# Swapping residues in an antibody Fv against an AlpA family regulator

A glutamate on a target helix, cradled by the antibody's CDR-H2 loop, marked the starting site. The target was an AlpA family phage regulatory protein from Rhodobacterales. All structures were computed, and outcomes reflect predictions rather than measured affinities.

Target: MPEHYLADVQPAARYGVHRSTPWRWTKTDPTFPQPIILSPGCTRWKLSDIEAWEEQKAAPVGRETALRSSR

Starting Fv: VH: QVQLQESGPGLVKPSETLSLTCTVSGGSSIRSRSSWIRQPPGKGLEWIGYISRSGITKYNPSLKSRVTISVDTAKNQFSLNLNSVTAADTAVYYCARGDLIITSMGYIHFYMDVWGQGTPVTVSS VL: DIVMTQSPLSLPVTPGEPASMSCRSSQSLLYKNGYNLLDWYLQKPGQSPQLLIYLASKRASGVSDRFSGSGSGTNFTLKISRVEAEDVGVYYCMQQYAFPYTFGPGTKVDIK

Predicted starting complex, target first:
């Protein structure tokens, strides 16, 4: 399946936030996907990375205790 | 204004594969989560599964061994294949498209806000 | 699987009067974001389901303010403040807390 690459306005519109917000999240949220530099001045997010992040940010997420050693 | 339309054969023989297609028209949202739901005659709703635009899938475990959901982004379509059908698979099949909202603490909720009209499928000898 | 139950299964109503129905889940639907992951759908006769309420209490776009959802944990209520003839149909709750997503059996609302 071909990959789609998103400019900053596309994740911003997707989440209803300012276009600067996805850039801030790359710096402040260790889970948010890092963008890919396609060429000088052309930095994009892979849609597959965005959707994988969204799956992590939405229920159902497996029980947290199933991932910890103390479970 | 997004519209969804199911298509496929209304009659399938037992042990064969049920194949349905949902065509999405009107709008081009790339944030859609595309779902299949079914409703046996006179009964309630059963979630079959979903696919994301990039191909992430989740299936109802009761159907997981028999079901495949796929997407064709060039045709704005997504499809349902259900193998080895029996009379128990007789139902109206719906496709639905989800959108999302960010909730507190950066979590995301998906909801199914646009549904197709449904297509009846009968499994019969 | 999370089992969803609804009561009553059949709810005769009189136009102009309020109506109320409940949905229970076999485990809490309260997620770590502070929201209950419970949606309500209406299926009018001969139609596909339509979303009414998401996250237990939020009305979907275009849904009349006569509809309200409430509840938390395992116990949820849908209320119609003033029933109209167009409200006839089957009301389903659905949980999104765990896979598989599951629906309740529905409450069938009919005019008396």
């Amino acid at each position: 399946m071909p990959e789609h690459y998103l400019a900053d306005v596309q994740p911003a519109a997707r989440y209803g936030v300012h276009r600067s917000t996805p850039w801030r999240w790359t710096k402040t949220d260790p889970t948010f996907p890092q963008p890919i530099i396609l060429s000088p001045g052309c930095t994009r997010w892979k849609l597959s990375d965005i959707e994988a992040w969204e799956e992590q940010k939405a229920a159902p997420v497996g029980r947290e205790t199933a991932l910890r050693s103390s479970r | 204004q997004v519209q969804l339309q199911e298509s496929g054969p209304g009659l399938v023989k037992p042990s064969e594969t049920l194949s349905l297609t949902c065509t999405v028209s009107g709008g081009s949202s790339i944030r859609s989560r595309s779902s299949w739901i079914r409703q046996p005659p006179g009964k309630g709703l059963e979630w079959i599964g979903y696919i994301s635009r990039s191909g992430i899938t989740k299936y109802n475990p009761s159907l997981k061994s028999r079901v495949t959901i796929s997407v064709d982004t060039a045709k704005n379509q997504f499809s349902l294949n259900l193998n080895s059908v029996t009379a128990a698979d007789t139902a109206v099949y719906y496709c639905a498209r989800g959108d999302l909202i960010i909730t507190s603490m950066g979590y995301i909720h998906f909801y199914m806000d646009v549904w197709g009209q449904g297509t009846p499928v009968t499994v019969s000898s | 699987d999370i089992v969803m139950t609804q009561s009553p299964l059949s709810l005769p109503v009189t136009p102009g009067e309020p109506a109320s129905m409940s949905c229970r889940s076999s485990q809490s639907l309260l997620y770590k974001n502070g929201y209950n992951l419970l949606d309500w759908y209406l299926q009018k006769p001969g139609q596909s389901p339509q979303l009414l309420i998401y996250l237990a209490s939020k009305r979907a776009s275009g849904v009349s303010d006569r509809f309200s959802g409430s509840g938390s944990g395992t116990n949820f209520t849908l209320k119609i403040s003033r029933v109209e003839a167009e409200d006839v149909g089957v009301y389903y709750c659905m949980q999104q807390y765990a896979f598989p997503y599951t629906f309740g059996p529905g409450t069938k609302v009919d005019i008396k």

HC and LC denote the antibody's heavy and light chains, each numbered sequentially; residues without either label belong to the target.

## Design 1

HC R53A, LC K32S and LC F99I together reduced predicted affinity. In CDR-H2, HC Ala53 kept the backbone hydrogen bond to Glu51 but lost arginine's packing on His4 and Leu47, although HC Ile30 picked up His4. The LC swaps gave up Pro60 and a glancing contact with Glu64. No single loss could be blamed.

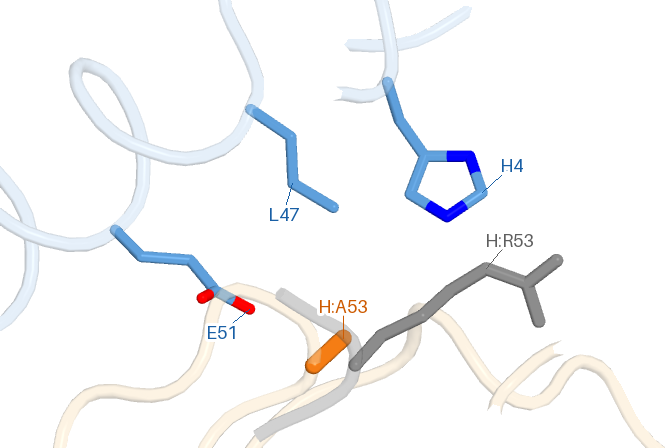
HC R53A beside His4, Leu47 and Glu51, with the old side chain gray, the new one orange and target residues blue. These views use one predicted model apiece and draw its polar contacts as dashes; the text goes by what most predictions agree on, which may be fewer bonds.

## Design 2

Swapped into the starting design, HC S54T, HC G55D and LC Y97R severely impaired predicted binding. No reliable pose emerged. HC Ser54 had hydrogen-bonded to Glu51 and nestled against Leu47 and Ser48. An aspartate next door might have repelled Glu51, but that swap was not isolated.

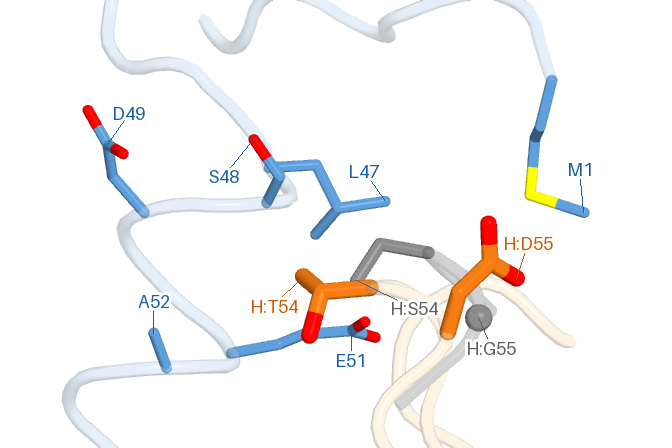
HC S54T and G55D laid onto the earlier pose, near Leu47, Ser48 and Glu51.

## Design 3

The HC S54N variant seemed, in the model, to bind far less strongly than the starting design. It could not be placed confidently. In this background, Glu51 may have depended on the serine hydroxyl, whose geometry a longer amide would not reproduce.

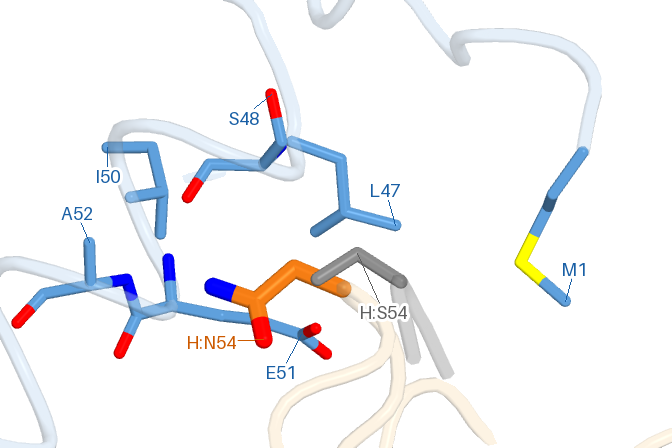
HC S54N laid onto the earlier pose, near Leu47, Ser48 and Glu51.

## Design 4

HC S52T left the predicted hold on the target tighter. Threonine kept serine's hydrogen bond to Glu51 and also packed against that residue, probably through its extra methyl group. This became the best design so far.

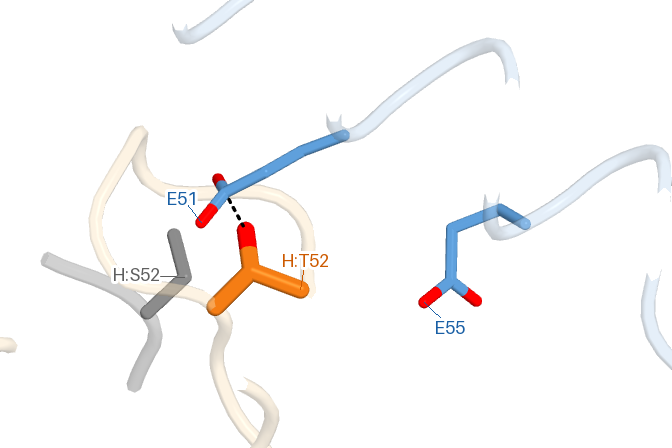
HC S52T beside Glu51 and Glu55.

## Design 5

Predicted affinity for the HC Y50L, HC Y59F and LC F99Y variant fell sharply. The pose became uncertain. HC Tyr59 had made no lasting contact, and LC Phe99 had rested on Val61. HC Tyr50 had both packed on and hydrogen-bonded to Glu55, so removing its phenol was a plausible cause.

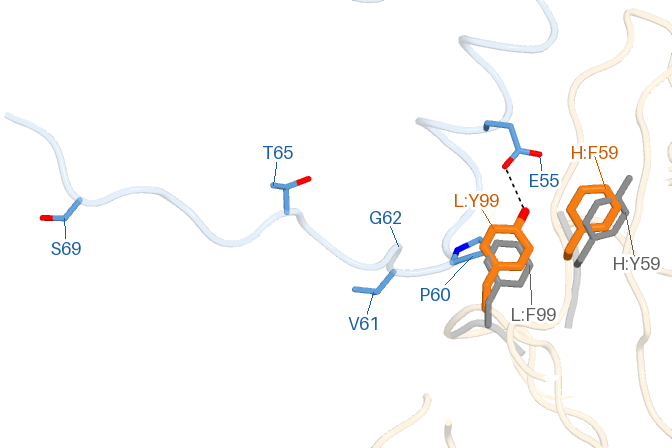
LC F99Y and HC Y59F, with Glu55, Pro60 and Val61.

## Design 6

HC S54D, HC Y59R and LC F99L greatly reduced predicted affinity. No dependable pose remained to inspect. HC Asp54 replaced a hydrogen-bond donor to Glu51 with a like charge, a likely liability, though the other swaps may have contributed.

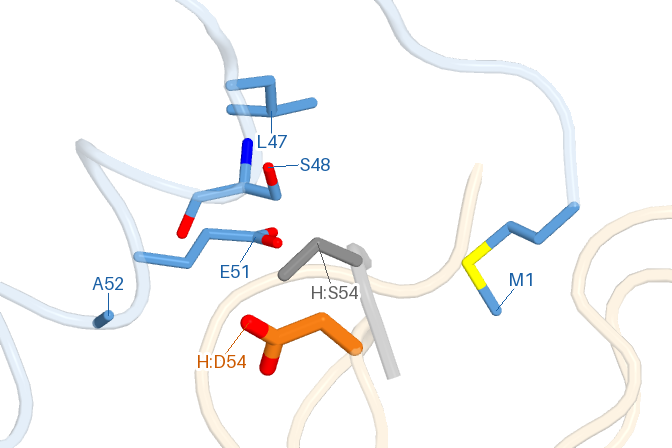
HC S54D near Leu47, Ser48 and Glu51.

## Design 7

Added to the best design so far, HC G55L, I56V and T57N impaired predicted binding. HC Leu55 packed on Met1, and HC Leu100 reached Glu54. However, the shorter HC Val56 kept Glu55 while losing Glu51 and Ala52, and HC Asn57 lost threonine's hydrogen bonds to Ser69. The losses apparently outweighed the gains.

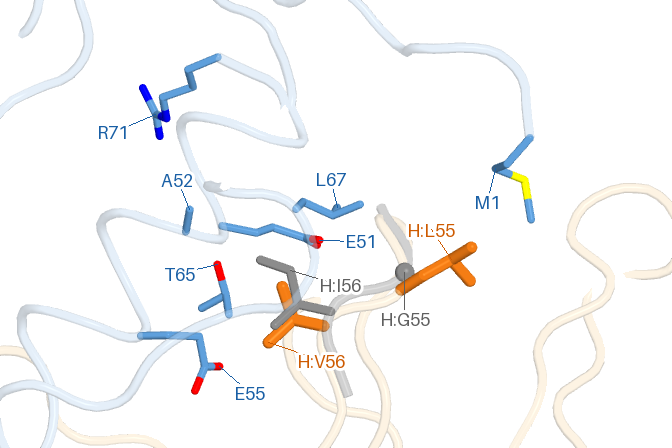
HC I56V and G55L, with Met1, Glu51, Ala52 and Glu55.

## Design 8

The HC R33H, R53Y and I56N variant appeared, by prediction, to bind far less strongly than the best design so far. In CDR-H1, HC His33 reduced the Glu55 salt bridge to a hydrogen bond. Polar HC Asn56 abandoned isoleucine's packing on Glu51, Ala52 and Glu55. HC Tyr53 added His4, and contacts formed elsewhere with Glu54 and Arg63, evidently without compensating.

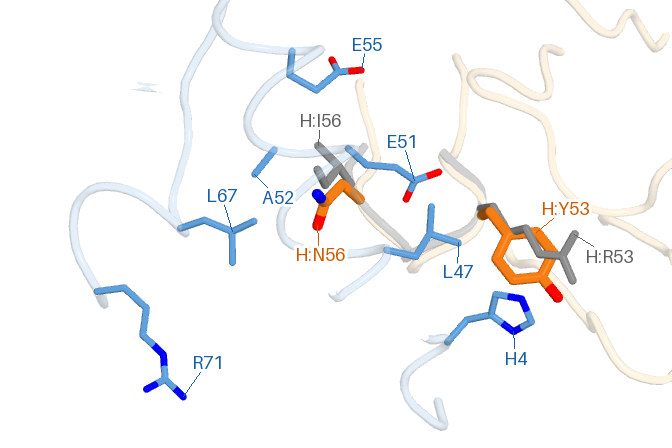
HC R53Y and I56N, with His4, Leu47, Glu51 and Glu55.

## Design 9

HC R31G, HC R53S and LC A98Q tightened the predicted hold. HC Ser53 kept the backbone bond to Glu51 and released Leu47, which HC Ile30 took up, while framework HC Thr73 hydrogen-bonded to His4. The other swapped positions only grazed the target before and after. Shedding bulky arginines may have let neighbours settle closer, though no swap was isolated. All three were carried forward.

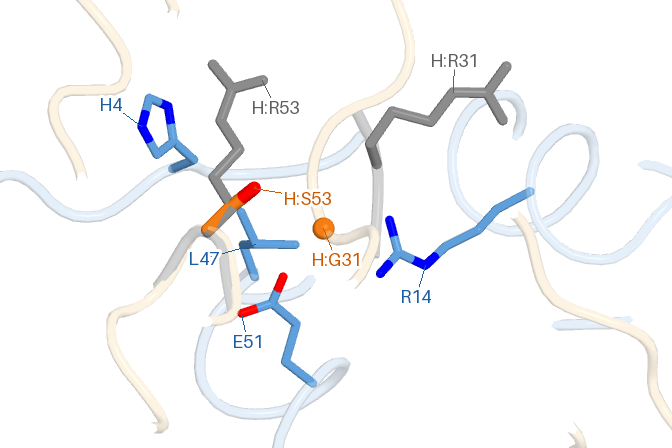
HC R53S and R31G, with His4, Arg14, Leu47 and Glu51.

## Design 10

Predicted affinity for the LC F99L variant stayed about the same. In CDR-L3, leucine packed on Pro60 where phenylalanine had only brushed it, suggesting that this edge contact did not need a ring. The swap was not kept.

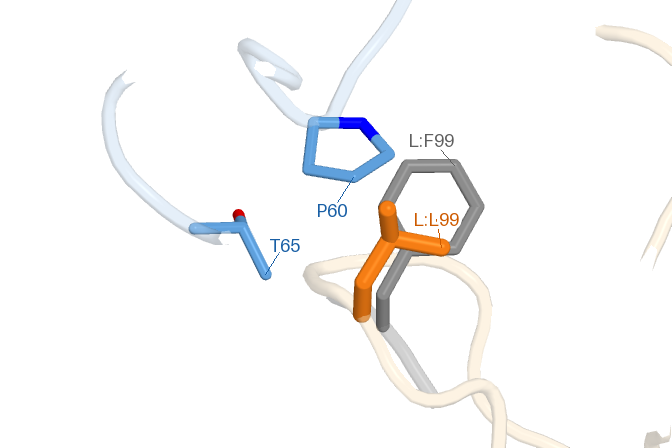
LC F99L near Pro60 and Thr65.

## Design 11

HC G98A, I102L and G106L, all in CDR-H3, enhanced predicted affinity. Where glycine had merely skimmed Lys57, HC Leu106 packed on Trp25, Asp29 and Trp53. HC Leu102 kept Trp25 but lost Tyr15, HC Ala98 stayed clear of the target, and HC Leu100 gained Arg14. Covering the tryptophans with a nonpolar side chain was the likeliest benefit, although the swaps were only tested together. All three were carried forward.

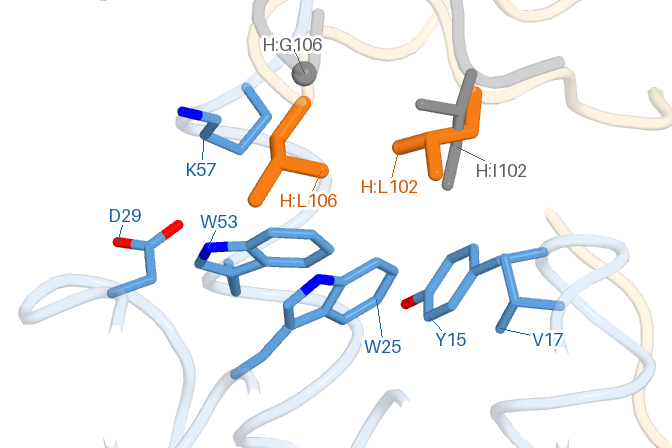
HC I102L and G106L, with Tyr15, Trp25, Asp29 and Trp53.

## Design 12

Introduced into the best design so far, HC G55S did not appreciably alter predicted binding. Like glycine, serine only grazed Met1, while HC Ile108 gained Tyr15. The position seemed to have room for a small side chain but little use for it. Glycine stayed.

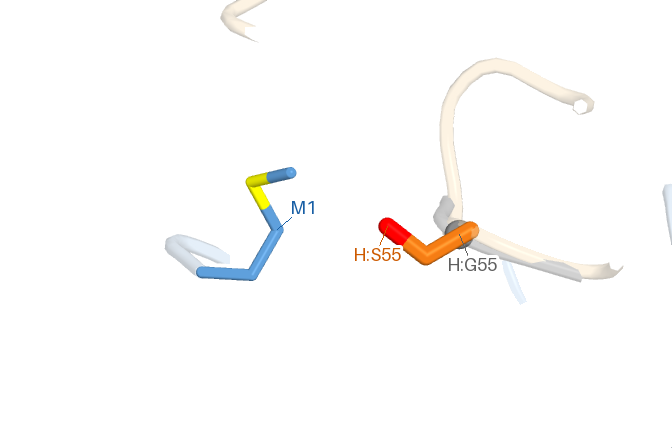
HC G55S beside Met1.

## Design 13

The HC S32D, L100A and Y107E variant was predicted to bind far less strongly than the best design so far. It had no trustworthy pose. HC Leu100 had packed on Arg14 and Tyr15, and HC Tyr107 on Lys57. Losing that packing may have cost more than new acids near those basic residues could repay.

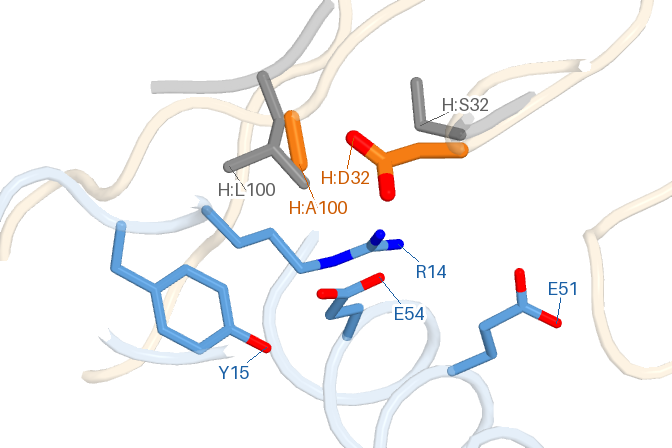
HC L100A and S32D laid onto the earlier pose, near Arg14, Tyr15 and Glu54.

## Design 14

HC T52R, HC S54L and LC Y101L left the predicted hold much as it was. HC Arg52 formed salt bridges with Glu51, Glu54 and Glu55 but approached the like-charged Arg14. HC Leu54 gave up the side-chain bond to Glu51 and added Leu47, while HC Ser53 gained a bond to Glu51 and LC Leu101 packed on Pro60. HC Ile30 lost Leu47, HC Ile56 lost Glu51 and HC Thr73 lost His4. Gains and losses apparently cancelled, and nothing was kept.

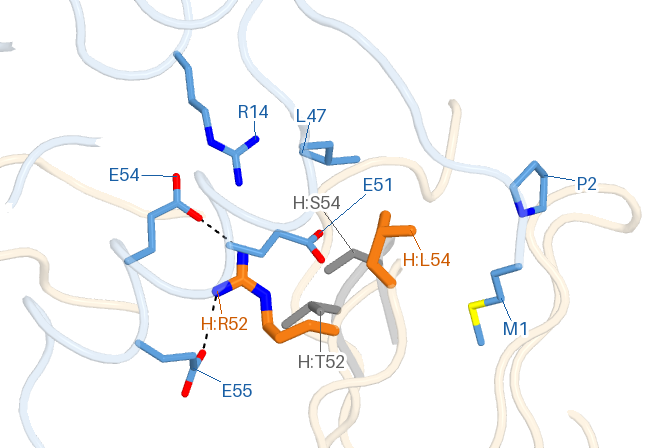
HC S54L and T52R, with Arg14, Leu47, Glu51, Glu54 and Glu55.

## Design 15

Predicted affinity for the HC R33H, T52K and K58D variant dropped steeply. HC Lys52 left Glu51 to form a salt bridge with Glu55, while HC His33 offered only a hydrogen bond and HC Tyr50 lost Glu55 altogether. HC Asp58, like the lysine before it, made no stable contact. The new bridge seemed a poor replacement for the original arrangement.

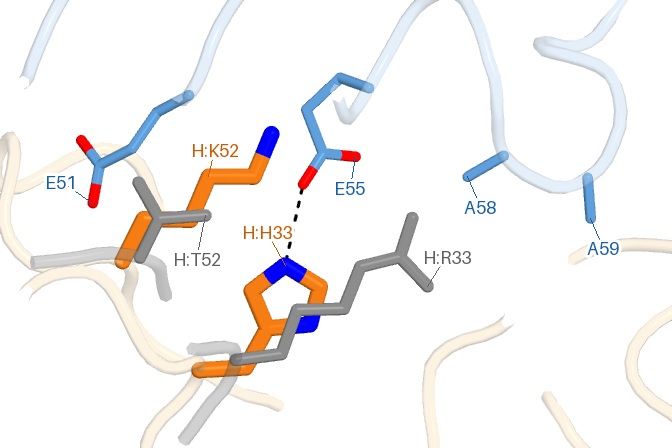
HC T52K and R33H beside Glu51 and Glu55.

## Design 16

LC Q96V, F99I and Y101H were roughly neutral for predicted affinity. These CDR-L3 positions lost their packing on Pro60 and faint contacts with Ala59, suggesting that they contributed little here. CDR-H3 also shifted, with HC Met105 taking over Trp25 from HC Leu106. None was kept.

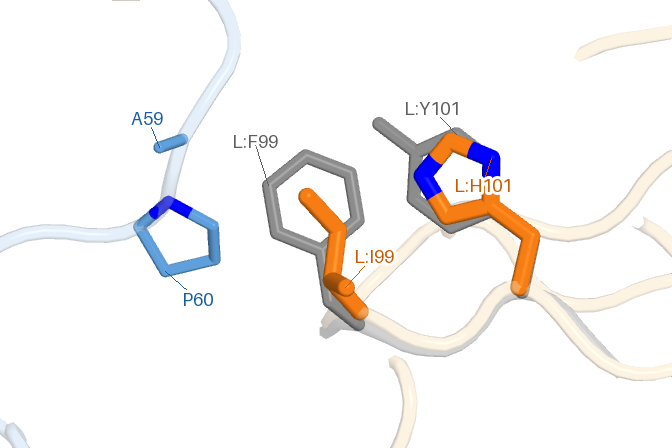
LC F99I and Y101H beside Ala59 and Pro60.

## Design 17

Swapped into the best design so far, HC S54N, LC Y97R and LC Y101N impaired predicted binding. HC Asn54 hydrogen-bonded to the Ser48 backbone in place of serine's side-chain bond to Glu51. HC Thr52 and Ile56 stopped packing on Glu51, while the LC positions remained marginal. A new bond from HC Ser53 to Glu51 may have helped preserve a pose, unlike in Design 3.

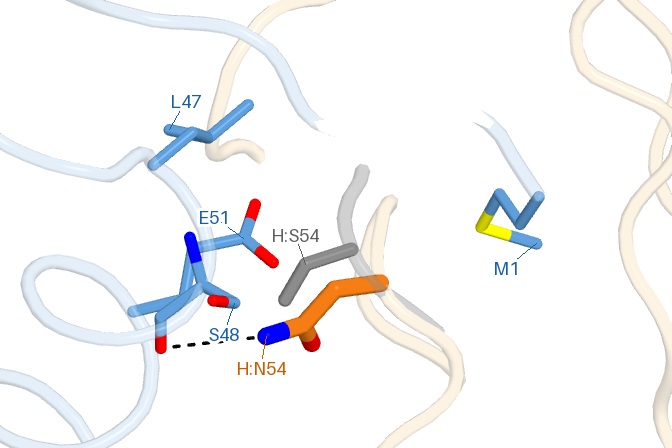
HC S54N near Leu47, Ser48 and Glu51.

## The best design

Design 11 was the best overall, with a confidently modelled interface and far stronger predicted binding than the start. It carried HC R31G, S52T, R53S, G98A, I102L and G106L, plus LC A98Q.

Final Fv: VH: QVQLQESGPGLVKPSETLSLTCTVSGGSSIGSRSSWIRQPPGKGLEWIGYITSSGITKYNPSLKSRVTISVDTAKNQFSLNLNSVTAADTAVYYCARADLILTSMLYIHFYMDVWGQGTPVTVSS VL: DIVMTQSPLSLPVTPGEPASMSCRSSQSLLYKNGYNLLDWYLQKPGQSPQLLIYLASKRASGVSDRFSGSGSGTNFTLKISRVEAEDVGVYYCMQQYQFPYTFGPGTKVDIK

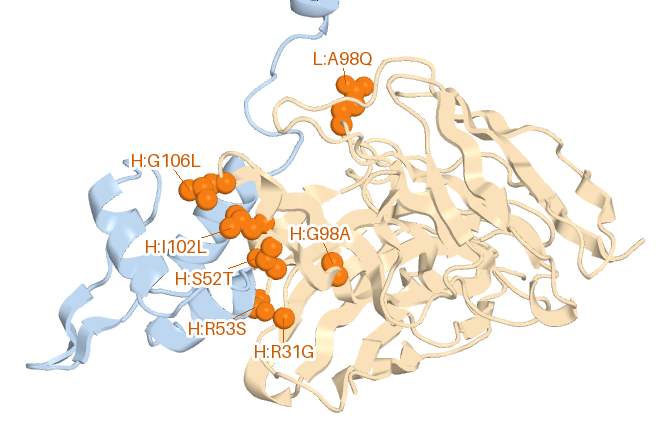
The final complex, with the target pale blue, the binder pale orange and side chains that differ from the start as orange spheres.

## What the target wanted

Around Glu51, the predictions favored small hydroxyl side chains, HC Thr52 and Ser54, backed by HC Ile56 packing along the helix. Around Glu55, they favored the HC Arg33 salt bridge and the HC Tyr50 phenol.

On the aromatic patch, they favored nonpolar CDR-H3 residues: HC Leu100 on Arg14 and Tyr15, HC Leu102 and Leu106 on Trp25, and HC Leu106 and Ile108 on Trp53. HC Tyr107 packed on Lys57, and HC Ile108 bonded to its backbone. CDR-L3 contacts near Pro60 appeared more forgiving.

The predictions argued against asparagine at HC 54. On evidence from combined swaps only, they also disfavored acids at HC 54 or 55, histidine at HC 33, and smaller or polar replacements at HC 50, 56, 100 and 107. Extra salt bridges brought no predicted gain when existing contacts were lost alongside them.